Reading the interface between a nanobody and YrbB

The target is YrbB, a small protein from Gammaproteobacteria. The site considered here spans helical surface, neighbouring strands, a connecting loop and the tail of the chain shown. The binder is a nanobody, a single antibody domain whose framework carries the loops CDR1, CDR2 and CDR3. All the structures and effects on binding described here are computed predictions, and none comes from an experiment.

Target sequence: MSDLFSIQFDKDAQLFRVSGELTLESASAVMAETETLFDTKSELDIDLAGVSRADSASLALLITWMRQAKQSEKTISFRNLPNQMRAIAGASGLDEFLPIQ

Starting nanobody: QVQLQESGGGLVQPGGSLRLSCAASGFTFSEEIMYWVRQAPEKGLEWVSTITSEKTNTYYKESVKGRFTVSRDNAKNTLYLQMNSLKPEDAAQYYCATLIWRNGEVAGLYRGQGTQVTVSS

Computed backbone of the complex, before any changes:
Amino acid sequence: MSDLFSIQFDKDAQLFRVSGELTLESASAVMAETETLFDTKSELDIDLAGVSRADSASLALLITWMRQAKQSEKTISFRNLPNQMRAIAGASGLDEFLPIQ
Amino acid sequence: QVQLQESGGGLVQPGGSLRLSCAASGFTFSEEIMYWVRQAPEKGLEWVSTITSEKTNTYYKESVKGRFTVSRDNAKNTLYLQMNSLKPEDAAQYYCATLIWRNGEVAGLYRGQGTQVTVSS
Repeated sequence: MSDLFSIQFDKDAQLFRVSGELTLESASAVMAETETLFDTKSELDIDLAGVSRADSASLALLITWMRQAKQSEKTISFRNLPNQMRAIAGASGLDEFLPIQ
Repeated sequence: QVQLQESGGGLVQPGGSLRLSCAASGFTFSEEIMYWVRQAPEKGLEWVSTITSEKTNTYYKESVKGRFTVSRDNAKNTLYLQMNSLKPEDAAQYYCATLIWRNGEVAGLYRGQGTQVTVSS
């Protein structure tokens, strides 16, 4: 568990709520924590409203989650991307392909 | 080279229906996730729907859920979007799109030329 981030499933909203930092510093811990977190769900709805800091590693994390979903034939979507993450996605040309609610 | 060609757009009244098609070539269509995205005038691109490759699991933007149905025919390399109960806010240029993955990494991003959907009251 990293003090830098938290990812928890909200049963009432049926969302995975992400909070804290998605950065170069936290990325390895986030990837390790999410390696099996999504296993029990066929629809991955990821709420990023709680993300307080993001850099280019945040886009790599979203892409990693999309790859994991593809490999398991799961659907994935993202909500409430912070402006920092939208800007990073736009600069990379990936904003067109992110399934953003 | 990857090619995606959309068709089936047109002018429809509110409440009407359209079926869009996307013909794909230049990649192994049956192995890739496909997306529908759209762009209204003076707006950015908006994700509409996703369909997975082998199990054909589907997911939709909330505003179209229950009205739109994505499907694919892997034998014909064709993606479809059935749009029912169309609203003026659905008017847009519609594109099919895909991410090509190799060795666990994104190798390419592709989108077709689009097909125009106009909803006139």

Numbering runs sequentially along each chain and follows no antibody scheme. In the starting model, CDR1 lies against target K70, CDR2 meets target E73 and the nearby strands, and CDR3 covers helical residues including target I63, R67, L94 and F97. The framework reaches the target's tail. Every substitution is in the binder, and each variant is compared with the reference, meaning the best design so far.

G104R is predicted to make the nanobody a looser binder than the reference. In the starting design, this CDR3 glycine hydrogen-bonds through its backbone to target R67. The variant cannot be placed reliably on the target, so its contacts are unknown. A long, positive side chain beside a target arginine could plausibly cause crowding or repulsion. Glycine stays.

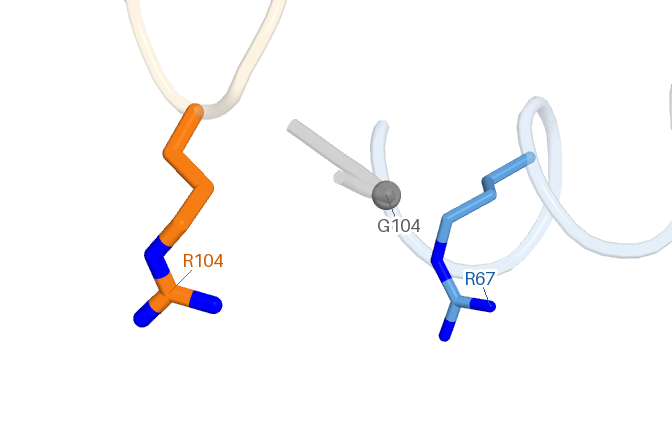
G104R near target R67, overlaid on the reference pose, with the old side chain in gray, the new one in orange and the target in blue. Here and below, any dashes link polar atoms that lie close in one sampled model; a bond that most other predictions lack is treated as absent in the text.

The model suggests that I33L/N57S/Y59F leaves affinity lower than before. In the reference, I33 of CDR1 rests on target K70, while N57 of CDR2 bonds to the backbone of target E73. Binder Y59 lies across the strands and hydrogen-bonds to target D45 and S77. Phenylalanine lacks the hydroxyl for such bonds, and serine has less reach than asparagine. With an uncertain pose and simultaneous changes, however, no single cause can be assigned. The set is dropped.

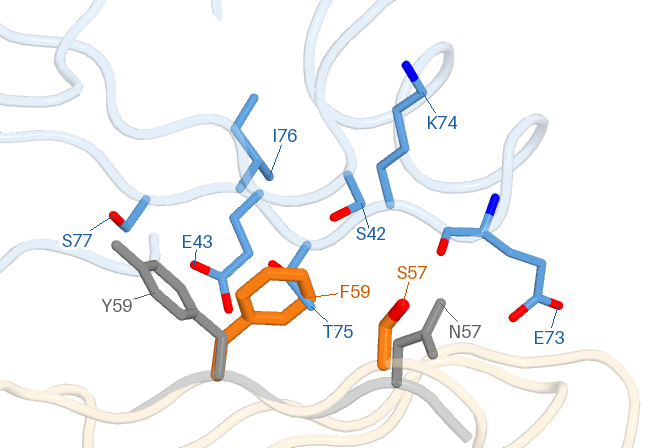
Y59F and N57S overlaid on the reference pose, with target E43, E73, T75 and S77 among the surrounding residues.

In the predictions, E54K appears to boost binding greatly. This CDR2 residue makes a backbone hydrogen bond to target E73 both before and after, so direct contacts do not explain the gain. Charge is the likely reason: a negative side chain near the target's glutamate becomes a positive one, and such forces act without the groups touching. This variant becomes the reference.

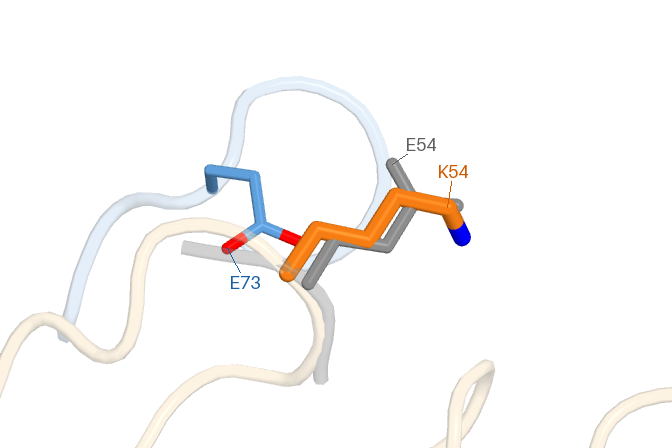
E54K beside target E73.

L99N is expected to make the binder far looser than the reference. The leucine, in CDR3, presses against the ring of target F97, whereas asparagine bonds to that residue's backbone. Some contacts form elsewhere, but binder A97 leaves target F97, and binder Y60 and E62 lose their backbone bonds to target Q101. A new hydrogen bond seems poor compensation for lost hydrophobic packing. Leucine is retained.

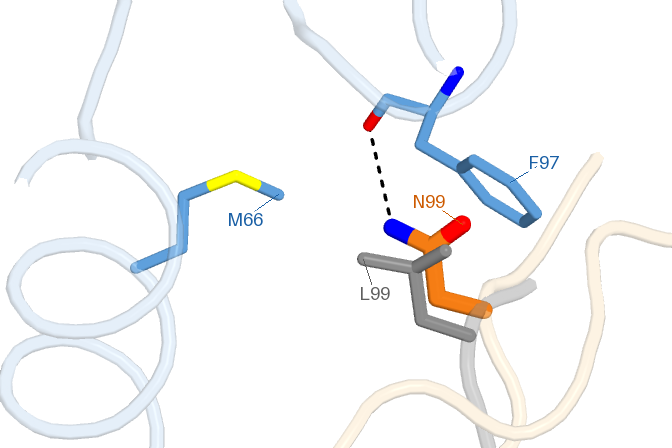
L99N with target M66 and F97.

The model suggests that I33Y raises affinity. Where isoleucine meets only target K70, tyrosine lies against target K70, E73 and K74 and hydrogen-bonds to the target backbone at A69 and K74. Its combination of a broad ring and a polar tip probably suits this spot, where a helix ends and backbone groups become accessible. Y33 joins K54 in the reference.

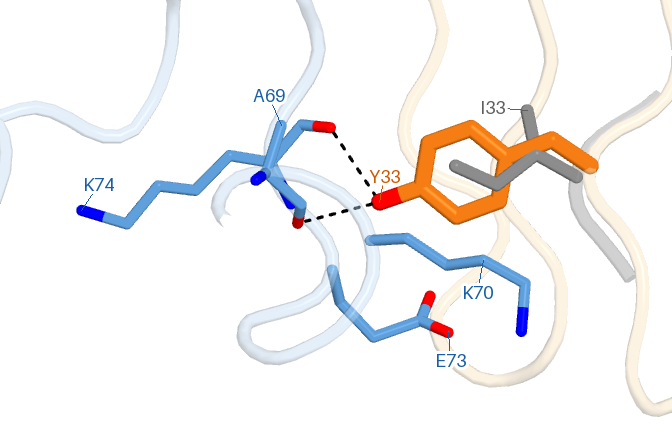
I33Y among target A69, K70, E73 and K74.

As computed, A97M appears to compromise binding. Both side chains, at the base of CDR3, touch target F97, and methionine gains no further partner. The contacts leave the loss unexplained, though a space that fits a methyl group may be too tight for a longer chain. Alanine stays.

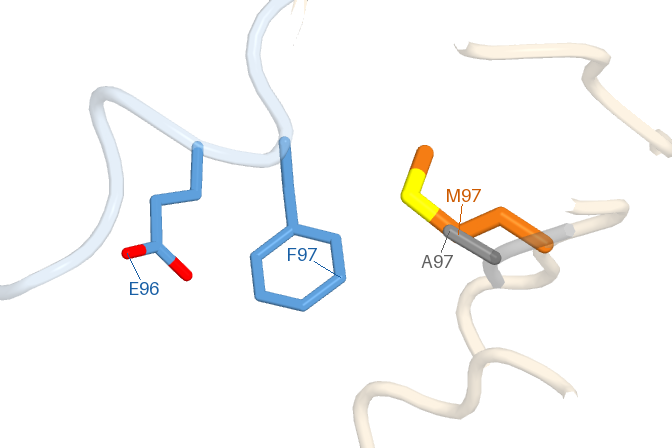
A97M next to target E96 and F97.

T52N is predicted to give a looser binder. The CDR2 threonine both nestles against target E73 and hydrogen-bonds to it. Asparagine adds a bond to that residue's backbone but gives up the packing. Binder S53 and K55 also lose contacts with target E73, despite some new packing elsewhere. The inference is that threonine lets the whole loop fit around the glutamate, and T52 is kept.

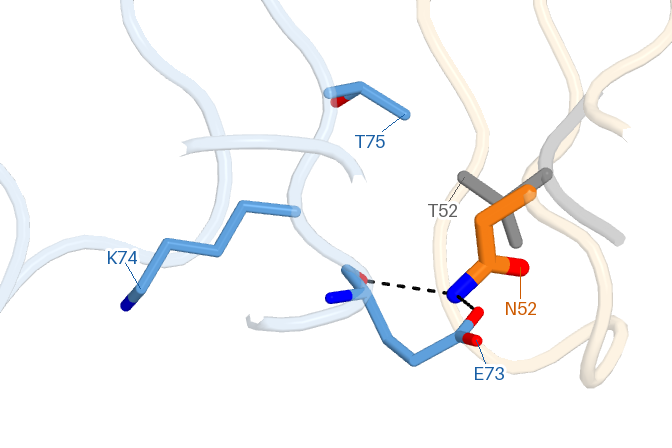
T52N with target E73, K74 and T75.

The model suggests that K55T/T56G/V106L leaves affinity higher than before. In CDR2, T55 preserves the lysine's backbone bond and packing with target E73 and adds a side-chain hydrogen bond, while position 56 remains at the fringe of the interface. Binder K54 now also leans on target E73. In CDR3, L106 settles against target I63, which the shorter valine only grazes. Either region could supply the gain, and all three substitutions pass into the reference together.

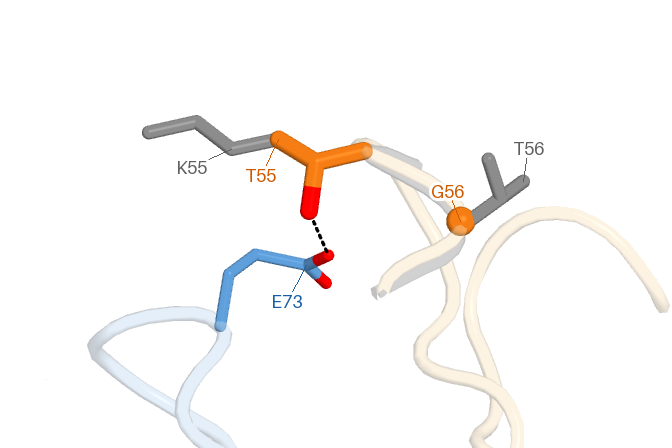
K55T and T56G near target E73.

In the calculations, L109I appears to weaken binding. Both isomers contact target L94 and F97 from CDR3. Elsewhere, binder W47 trades target Q101 for L98, and binder Y59 picks up target I76. These shifts offer no clear explanation, but branching closer to the backbone may fit the hydrophobic patch less well. The reference keeps leucine.

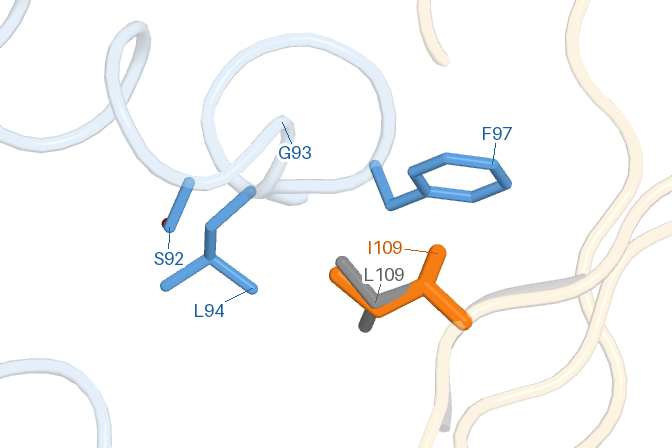
L109I beside target S92, G93, L94 and F97.

L99S/G104A/Y110L is predicted to make the binder much looser. Of these CDR3 residues, S99 has no lasting contact with the target, where leucine lay against target F97. Binder R111 also loses its packing on that ring. Binder A104 keeps the backbone bond to target R67 and adds packing, and position 110 only skims target F97 in either form. Uncovering the ring is a plausible cause, in line with L99N, although this variant does not isolate it. None of the three is kept.

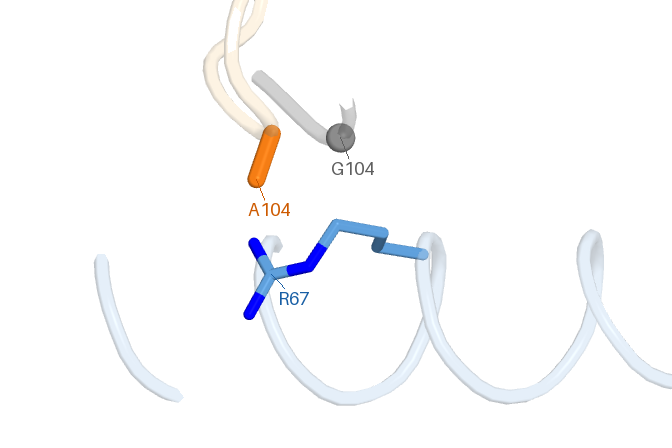
G104A beside target R67.

The model suggests that K54E lowers affinity. Restoring glutamate preserves the backbone bond to target E73 but removes the lysine's packing against it. The exchange has now been made in both directions, in different backgrounds, and both results support the idea that a negative charge here is unfavorable. K54 stays.

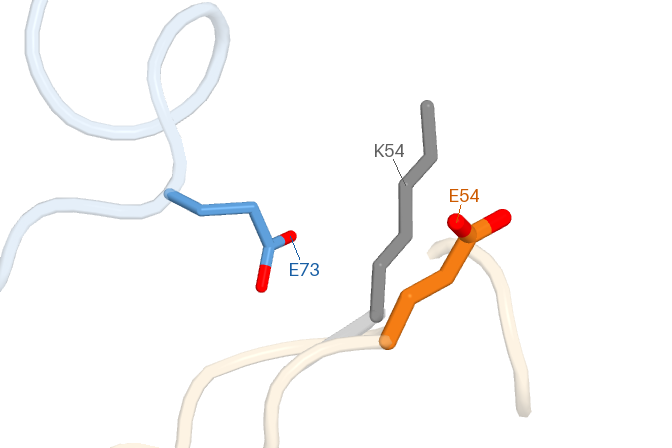
K54E next to target E73.

By prediction, Y33W/T55R/L109F appears to compromise binding severely. It alters three contact points at once: binder Y33 at the end of the target helix, binder T55 on target E73, and binder L109 on target L94 and F97. No trustworthy arrangement of the complex emerges. Each replacement is larger, so crowding is possible, but its source cannot be identified. The reference is unchanged.

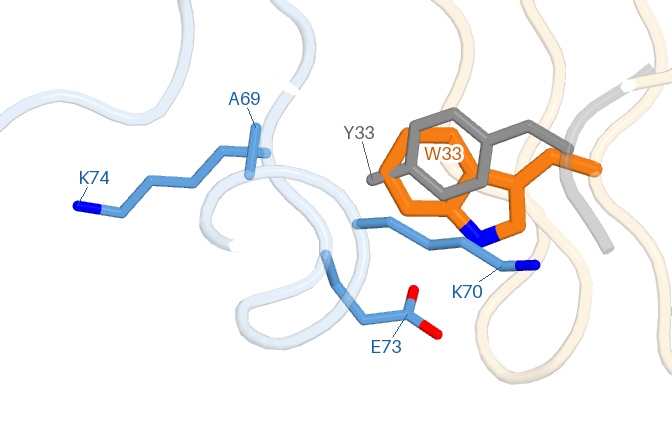
Y33W with target A69, K70, E73 and K74.

L109A is expected to make the binder looser than the reference. Alanine still touches target F97 but no longer reaches target L94. Taken with L109I, this suggests that both the length and the shape of leucine matter for spanning the two hydrophobic residues. L109 is retained.

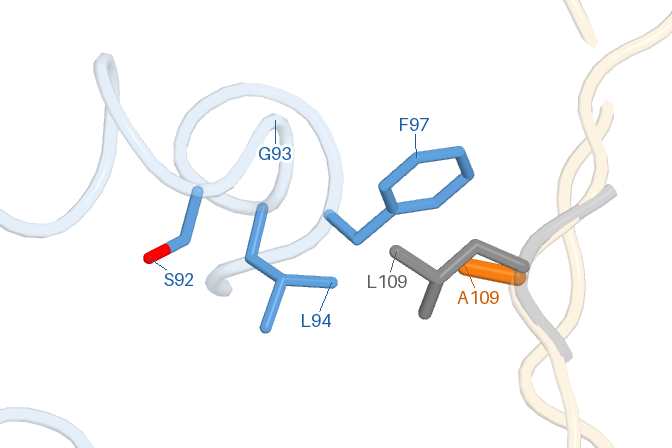
L109A near target S92, G93, L94 and F97.

The model suggests that Y33F leaves affinity lower than before. The ring still packs, now against target A69, K70 and E73, but the hydrogen bonds to the target backbone at A69 and K74 disappear. Binder L106 also loses touch with target I63. Because the two side chains differ only by a hydroxyl, that group probably supplies part of tyrosine's advantage. Y33 stays.

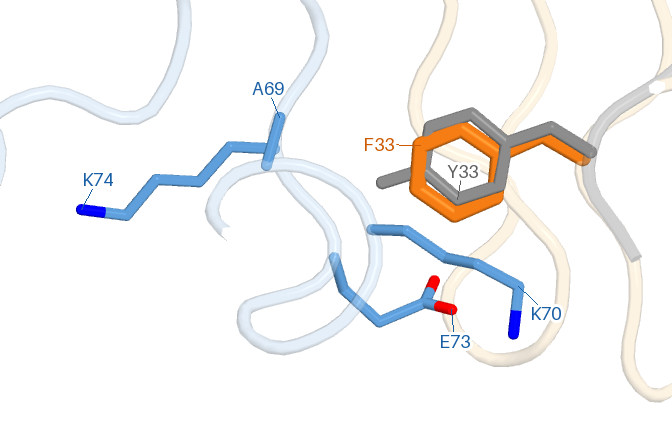
Y33F among target A69, K70, E73 and K74.

As modelled, E31Y/E32W/Y33R appears to weaken binding sharply. In the reference, these CDR1 residues engage target K70 through a backbone bond from E31, a salt bridge from E32 and packing from Y33. The variant's placement is too uncertain to read contacts from. Removing two acids and adding an arginine beside a target lysine may spoil the charge match, and the added bulk may contribute. The set is discarded.

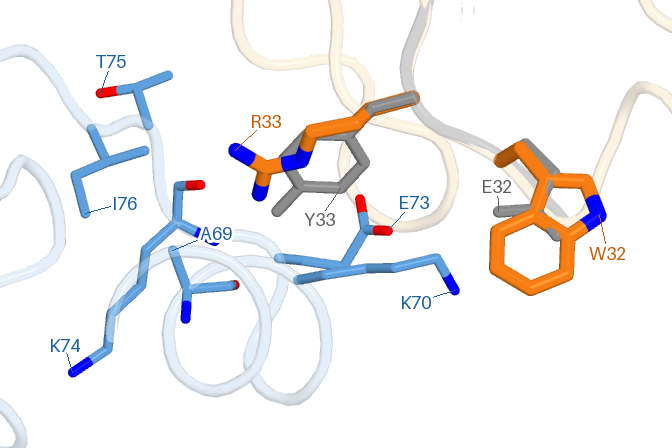
Y33R and E32W overlaid on the reference pose, near target residues including A69, K70, E73 and K74.

G56R/Y59S/L99M is predicted to make the binder neither appreciably tighter nor looser. Binder R56, like the glycine, hardly meets target E73. Binder S59 touches target E43 and T75 but lacks tyrosine's bond to target D45 and its packing on target S77. Binder M99 maintains contact with target F97 and also reaches target M66. Among other gains, binder E62 forms a salt bridge with target R79. Losses and gains may cancel, so no individual substitution can be called neutral. The reference stands.

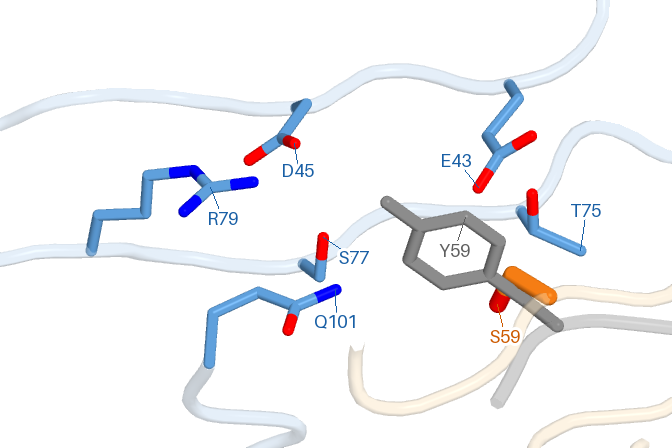
Y59S with target E43, D45, T75, S77, R79 and Q101.

The model suggests that T50K leaves affinity far lower. Threonine, at the start of CDR2, only brushes target P99. Lysine reaches target T75 and bonds to the backbone of target I76. Meanwhile, binder Y33 loses its bond to target A69, and target E73 loses packing from binder T52 and a bond from binder N57. The long side chain seems to disturb its neighbours' fit, so even a position with little contact can be constrained. T50 is kept.

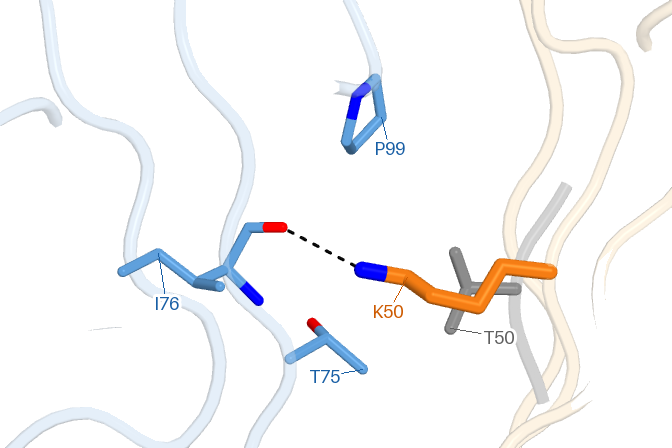
T50K near target T75, I76 and P99.

In the predictions, T55R appears to be roughly neutral for binding. Arginine retains the backbone bond and packing with target E73 and loses threonine's side-chain hydrogen bond. That bond may be dispensable, or the positive charge may compensate for it. The result also makes T55R alone an unlikely explanation for the earlier Y33W/T55R/L109F outcome. The reference keeps T55.

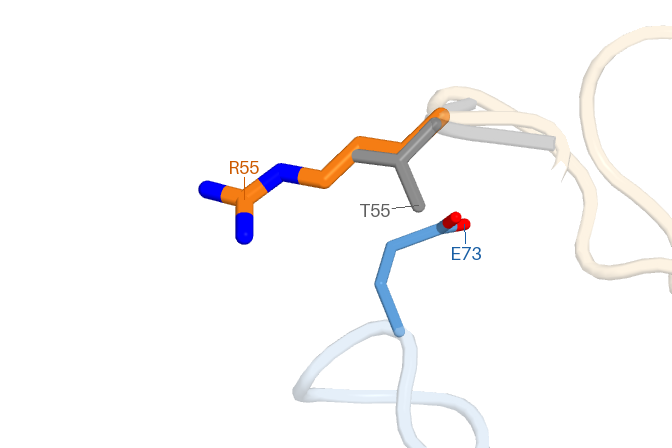
T55R beside target E73.

The best design in the series carries I33Y/E54K/K55T/T56G/V106L. It is predicted to bind far better than the starting nanobody, and its interface is modelled with confidence.

Final sequence: QVQLQESGGGLVQPGGSLRLSCAASGFTFSEEYMYWVRQAPEKGLEWVSTITSKTGNTYYKESVKGRFTVSRDNAKNTLYLQMNSLKPEDAAQYYCATLIWRNGELAGLYRGQGTQVTVSS

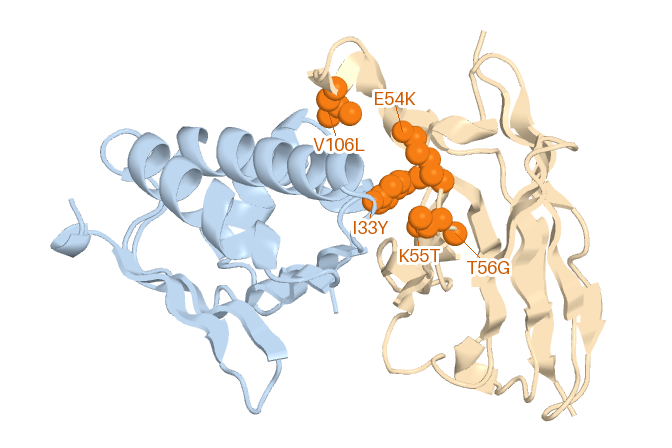
The whole final complex, with the target in pale blue, the binder in pale orange and the side chains that differ from the start as orange spheres.

The predictions favor a binder that serves both a polar and a hydrophobic region of this site. Around target K70 and E73, they favor tyrosine at binder position 33, with both ring and hydroxyl, a compact threonine at 52, and lysine over glutamate at 54. Position 55 accepts threonine or arginine. The best design also keeps the salt bridge from binder E32 to target K70 and lays binder Y59 across the strands, although neither is tested alone.

Around target L94 and F97, the predictions favor a small alanine at binder position 97, leucine at 109 and a hydrophobic side chain at 99, where leucine serves and methionine may. Binder W101 and L106 cover the helix bearing target I63, with their separate contributions unresolved. The choices to avoid in the binder are an acid at 54, a small polar residue at 99, long side chains at 50, 97 or 104, and any new hydrogen bond that comes at the cost of the surrounding fit.